# A helical minibinder on the β-sheet of THEM4

The surface covered in this study is a stretch of β-strands, with an adjoining loop, on the acyl-coenzyme A thioesterase THEM4 from Desulfocapsaceae. A 90-residue minibinder lies across its mixture of charged and nonpolar side chains. All structures here are predicted, and the binding outcomes are computed from them rather than measured.

Target sequence: MKKEAVIQSPGSHDGCVVCGRNNPFSLGLQFYSTGAEGVEGSFVGGPHLQGYAGILHGGVISAVLDSAMVHCLLQRNIKAVTADLRVRFLHSIPCSSQVTIRAWLTCAVSTLYEVKAEAWVDGRRMAKAQAKFMQSEDVE

Starting binder: NEPETTTDPADEEEHKASSARWIYGVMMQLMEEIKEDQRKGRKAAARRKKKQLKEIFDHFARFIAENPRVFPQKDFMELKRMVEATLASN

Folding the sequences together gives this model.
């Protein structure tokens, strides 16, 4: 039986611009588990998220990809800070697109994690990311 | 219809080199923290960090063995000496 559960983020993310429930400017993006190592979410953009006219802002894409990768760790109850984020923008995303975001854990050793993510529109990969995280007990 | 890829072997090697430098820095910092914990008598913290250091170094050694161009061998051997000394210290 396929079970899709919304990953619950900790209260410290309530004001998050991507997933925060207490931020009126948040995308309100929710991520669902795709297994122990992966998550998926989607959102529909709009003109309020554009950078160049009609094109989804690269910073918004980067924030959404980072959030997906953080959720890979949150589903494991790991509090971590982003130590490094690398984003490759393959194609411009029209700002009103329906964007699917996938992320998955690629390495876990001690307190260090590496995660990858991709943004997809209509079955085409539009951007990809890799990130390094450090588990931190000081993240509140 | 042609596949769209931005994955370049040179870009992958550069990313791996960046990861190697990052993990190296984490180990250097961790060894300094272990020395400070030992100096201040924080034995439990030092033991916990030694376990972390060993796990990270074992991973790093495998990563370097699989990717010999991404980190200078001389620096790896010096790191190995430093890690072994730190793990053996009290």
């Amino acid at each position: 039986m396929k079970k899709e559960a919304v990953i619950q983020s900790p209260g410290s993310h309530d004001g998050c611009v991507v997933c925060g429930r207490n931020n009126p400017f948040s995308l309100g993006l929710q991520f669902y588990s795709t297994g122990a190592e992966g998550v998926e979410g989607s959102f529909v953009g709009g003109p309020h998220l554009q950078g160049y006219a009609g094109i989804l802002h690269g910073g918004v894409i980067s924030a959404v990809l980072d959030s997906a990768m953080v959720h890979c760790l949150l589903q494991r109850n790991i509090k971590a800070v982003t130590a490094d984020l690398r984003v490759r923008f393959l194609h411009s995303i029209p700002c009103s697109s329906q964007v699917t975001i996938r992320a998955w854990l690629t390495c876990a050793v001690s307190t260090l994690y590496e995660v990858k993510a991709e943004a997809w529109v209509d079955g085409r990969r539009m951007a990809k990311a890799q990130a390094k995280f450090m588990q931190s007990e000081d993240v509140e | 219809n042609e596949p769209e890829t931005t994955t370049d072997p040179a870009d992958e090697e550069e990313h791996k080199a960046s990861s190697a430098r990052w993990i190296y820095g984490v180990m250097m910092q961790l060894m300094e923290e272990i020395k400070e914990d030992q100096r201040k008598g924080r034995k439990a913290a030092a033991r916990r960090k030694k376990k972390q250091l060993k796990e990270i170094f074992d991973h790093f050694a495998r990563f370097i063995a699989e990717n010999p161009r991404v980190f200078p061998q001389k620096d790896f051997m010096e790191l190995k000496r430093m890690v072994e000394a730190t793990l053996a210290s009290n």

In the binder's first helix, D11 pairs with target R88, H15 hydrogen-bonds to target Q130, and W22, I23 and V26 gather around target L112. In the second, I56 meets target S110 and L112, and H59 rests on target V109. Each candidate makes one change to the incumbent, the best design so far.

## 1. H15R

The predicted verdict on H15R is weaker binding. Histidine sits against target Q130 and hydrogen-bonds to it, whereas the arginine candidate cannot be placed reliably, leaving the cause uncertain. The starting design remains the incumbent.

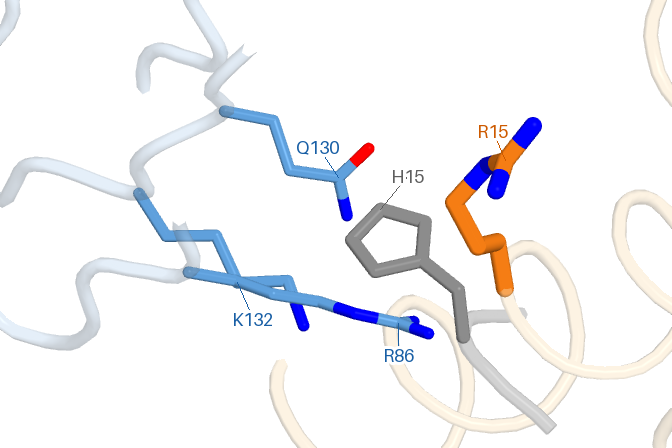
H15R near target R86, Q130 and K132, with the old side chain gray, the new one orange and target residues blue. Each close-up shows one of several predicted models, with close polar atoms joined by dashes; the discussion ignores those that don't recur across predictions.

## 2. T7E

Judged against the incumbent, T7E improves predicted binding. Threonine, in a binder loop, has no lasting partner. Glutamate forms salt bridges with target R125 and K128, which probably outweigh its proximity to the target's acidic E118. Binder E12 and H15 also gain contacts with target K116. The change is kept.

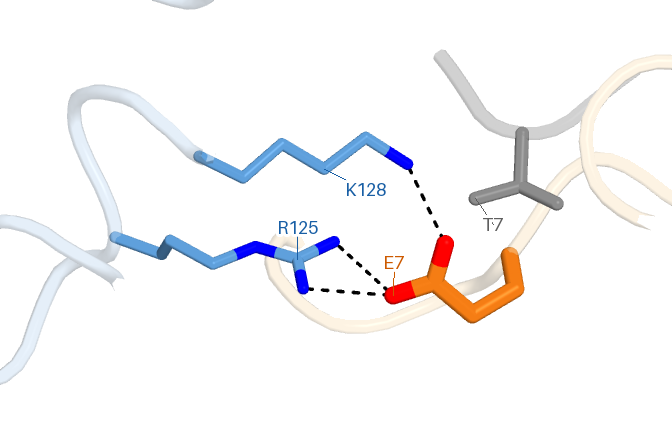
T7E beside target R125 and K128.

## 3. H59Y

In essence, H59Y leaves modelled binding where it is. Tyrosine preserves the second helix's contact with target V109 and reaches C107, while binder W22 and I23 gain packing on target M134 and L112, respectively. One ring apparently substitutes for another, but the added contacts bring no clear benefit. H59 stays.

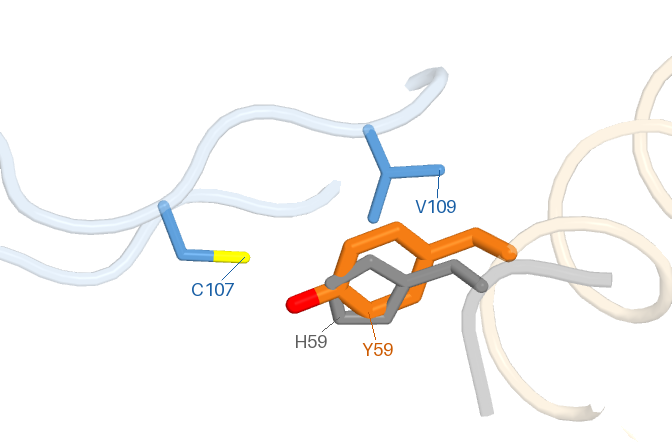
H59Y beside target C107 and V109.

## 4. W22Q

On this target, W22Q is predicted to be a large impairment. Tryptophan lies against target L112, E114, K132 and F133; with glutamine, no dependable arrangement emerges. A small polar amide presumably cannot replace the broad indole surface. W22 is retained.

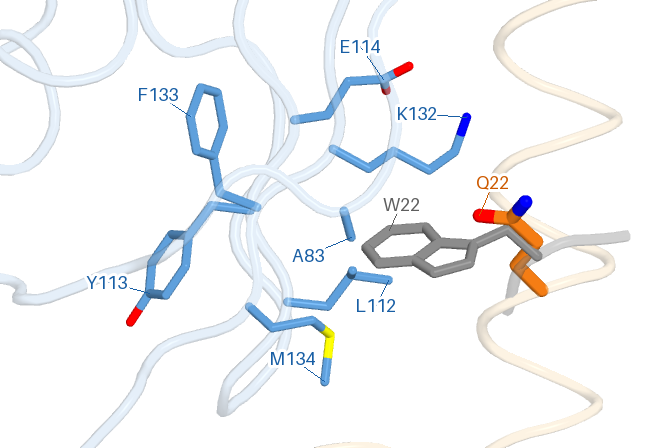
W22Q amid target residues including L112, E114, K132 and F133.

## 5. H15D

For H15D, the computed verdict is improved binding. Aspartate still touches target Q130 but trades the hydrogen bond for a salt bridge with target K116, which binder E12 relinquishes. Position 15 may be the better place from which to engage that lysine in this design. D15 joins E7 in the incumbent.

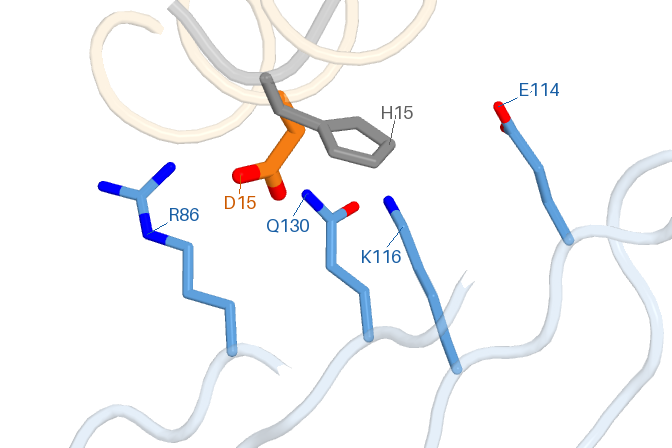
H15D with target R86, E114, K116 and Q130.

## 6. V70L

Relative to the incumbent, V70L confers better predicted binding. Neither valine nor the larger leucine makes sustained contact with the target from this binder loop, so the contacts do not explain the gain. L70 is carried forward.

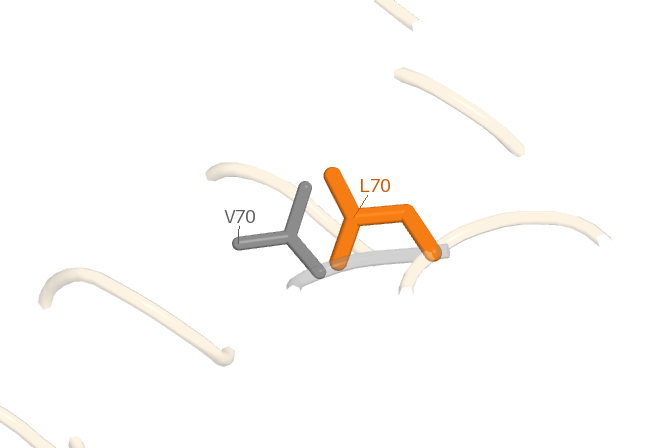
V70L, with no target residue near enough to be drawn.

## 7. H59E

H59E pushes expected binding sharply downward. Glutamate keeps the contact with target V109 and adds S110, but the binder shifts. Although its I23 gains packing on target V109 and L112, its E7 loses the salt bridge to R125, and its D11 loses those to R88 and K128. Replacing a ring with a carboxylate beside nonpolar valine seems to unsettle distant pairings. The change is dropped.

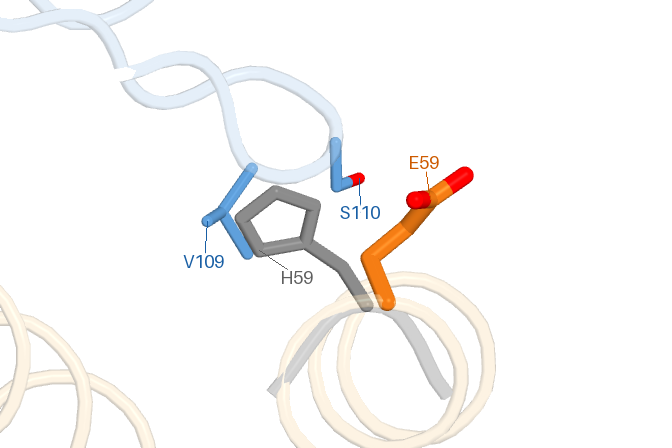
H59E near target V109 and S110, with the old binder laid onto the new pose.

## 8. D11Y

The models mark D11Y as an impairment. Aspartate in the first helix forms salt bridges with target R88 and K128; tyrosine merely leans on the same residues. Packing appears a poor substitute for complementary charge here, and D11 stays.

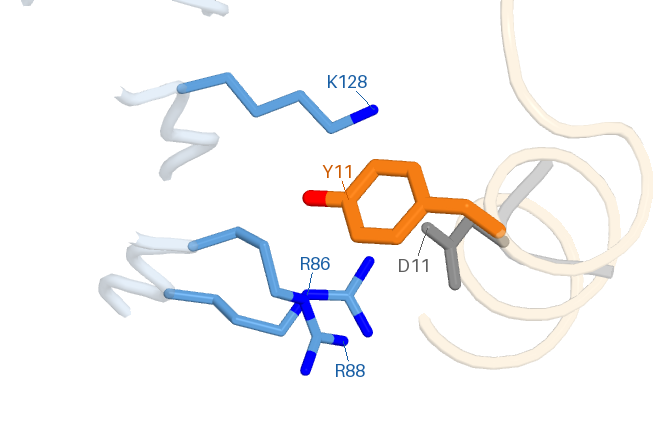
D11Y with target R86, R88 and K128.

## 9. I23K

The verdict on I23K is stronger predicted binding. Isoleucine only grazes target L112 and E114, whereas lysine forms a salt bridge with E114. Its long, positively charged side chain probably turns a marginal first-helix position into a useful one. K23 enters the incumbent.

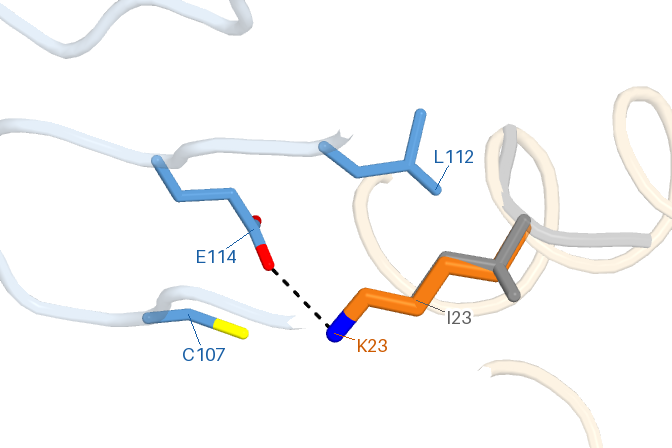
I23K with target C107, L112 and E114.

## 10. H59V

Compared with the incumbent, H59V diminishes modelled binding. Both residues touch target V109, so the partner alone does not explain the loss. Since tyrosine is tolerated and glutamate is not, a flat ring may matter more than simple hydrophobicity. H59 is retained.

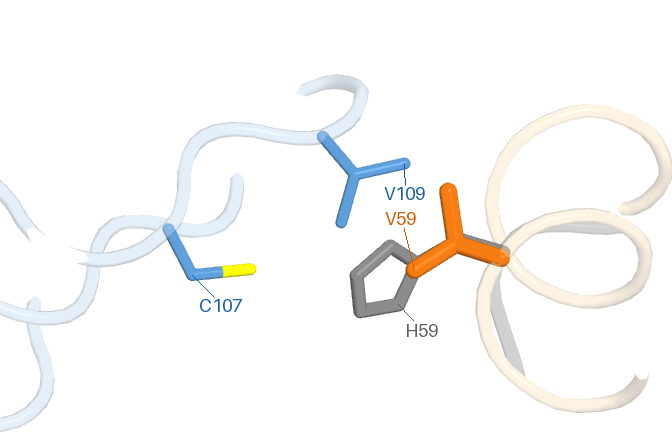
H59V beside target C107 and V109.

## 11. W22L

W22L drives predicted binding steeply downward. Tryptophan's seat on target L112, E114, K132 and F133 gives way to a complex that cannot be modelled with confidence. Leucine is nonpolar but probably too small to span this patch. The incumbent stands.

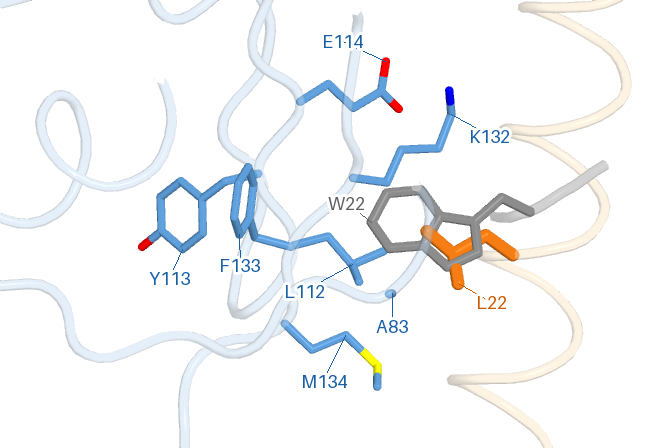
W22L amid target residues including L112, E114, K132 and F133.

## 12. R81K

On this target, R81K is predicted to make little difference. The change preserves a positive charge in the third helix, where neither side chain consistently reaches the target. R81 stays.

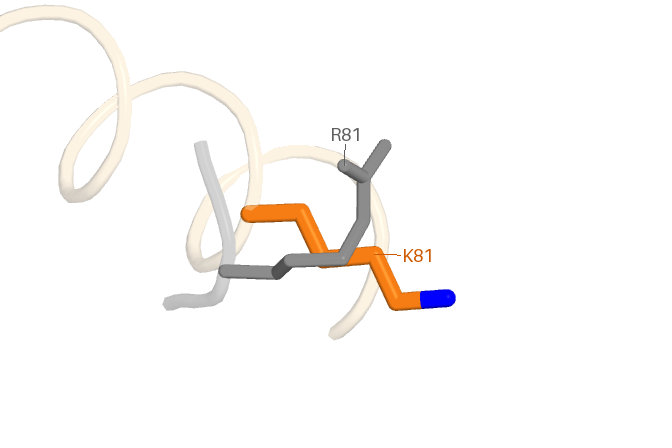
R81K, with no target residue close enough to show.

## 13. D15R

The computed verdict on D15R is roughly steady binding. Aspartate by now bridges target R86 and K116. Arginine gives up both bridges and lies against target K116 and Q130, despite the lysine's like charge. New packing may offset the loss. Arginine fares worse than histidine in the starting design, so the preference here may depend on the rest of the binder. D15 is kept.

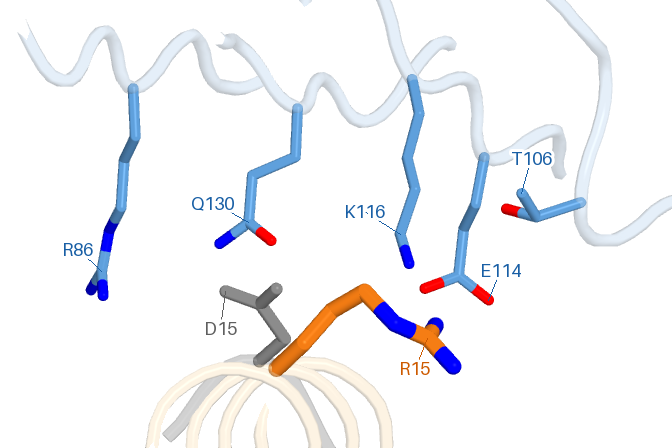
D15R among target residues including R86, K116 and Q130.

## 14. E7D

Judged against the incumbent, E7D confers essentially no change in predicted binding. The shorter acid retains the bridges to target R125 and K128 and no longer crowds target E118, while binder E4 gains a hydrogen bond to target H91. Charge seems to matter more than length in this loop. E7 remains.

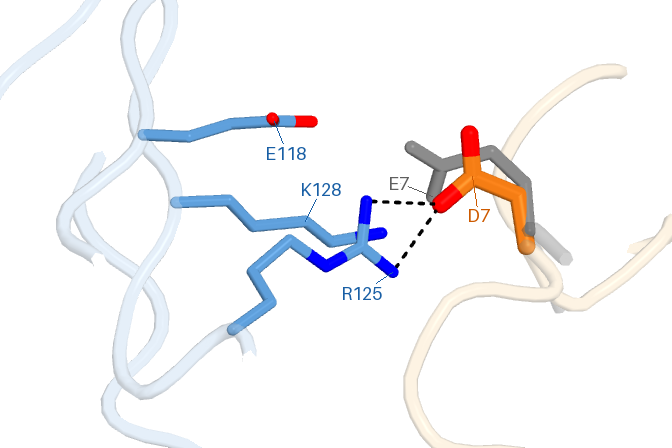
E7D with target E118, R125 and K128.

## 15. W22Y

W22Y sends expected binding far downward. Where tryptophan covers target L112, E114, K132 and F133, tyrosine yields no trustworthy placement of the binder. Together with glutamine and leucine, this suggests that the site needs the size and shape of the fused indole rings. W22 stays.

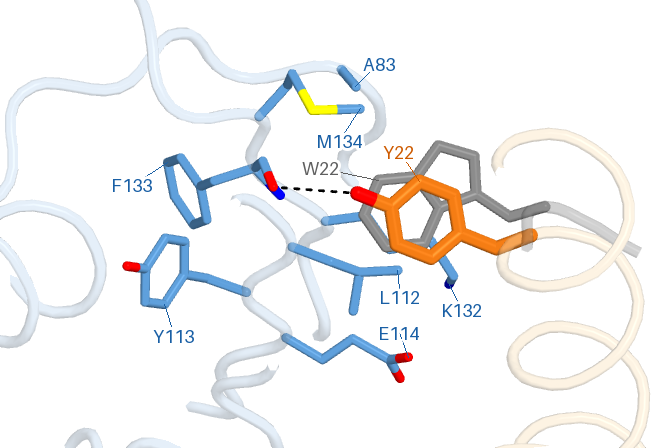
W22Y amid target residues including L112, E114, K132 and F133.

## 16. K23M

Against this target, K23M is a predicted impairment. Methionine loses lysine's salt bridge to target E114 and only brushes L112, much as isoleucine does. A new contact between binder E55 and target S110 does not make up the difference. Lysine's advantage therefore seems to lie in its charge, and K23 is retained.

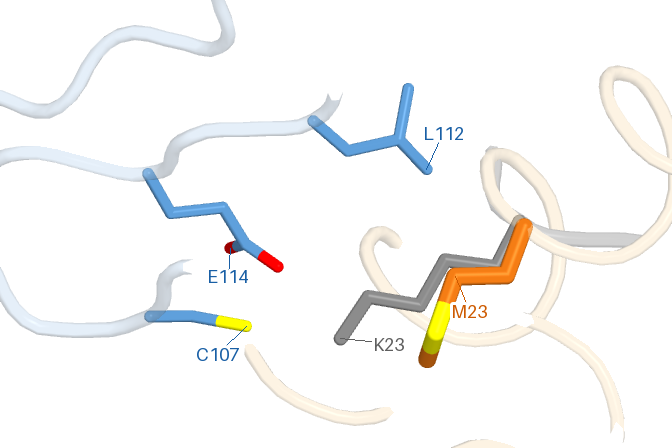
K23M with target C107, L112 and E114.

## The resulting design

The best design carries T7E/H15D/I23K/V70L. It is predicted to bind far better than the starting binder, and its interface is modelled with confidence.

Final binder: NEPETTEDPADEEEDKASSARWKYGVMMQLMEEIKEDQRKGRKAAARRKKKQLKEIFDHFARFIAENPRLFPQKDFMELKRMVEATLASN

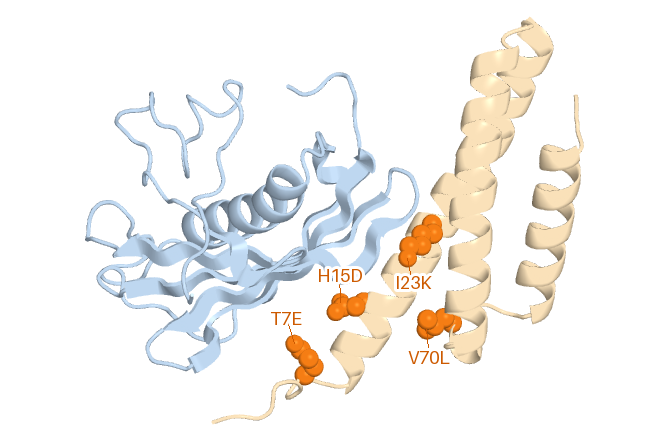
The whole final complex, with the target pale blue, the binder pale orange and side chains that differ from the start as orange spheres.

## What this surface asks of a binder

The predictions favor tryptophan at binder position 22, lying across target L112, E114, K132 and F133, and a ring at position 59, histidine or tyrosine, against target V109. Binder V26 and I56 add packing on target L112, and binder S18 and S19 hydrogen-bond to target K132 and E114, respectively, though these positions are untested.

Around this core, the models favor complementary charges: either acid at position 7 for target R125 and K128, aspartate at 11 for target R88 and K128, and lysine at 23 for target E114. Aspartate at 15 suits target R86 and K116, although arginine does about as well in the final background. Leucine at 70 is preferred to valine for reasons the interface does not reveal.

The changes to avoid, by these predictions, are shrinking the tryptophan, replacing the ring at 59 with glutamate or valine, and trading the salt bridges at 11 or 23 for uncharged bulk.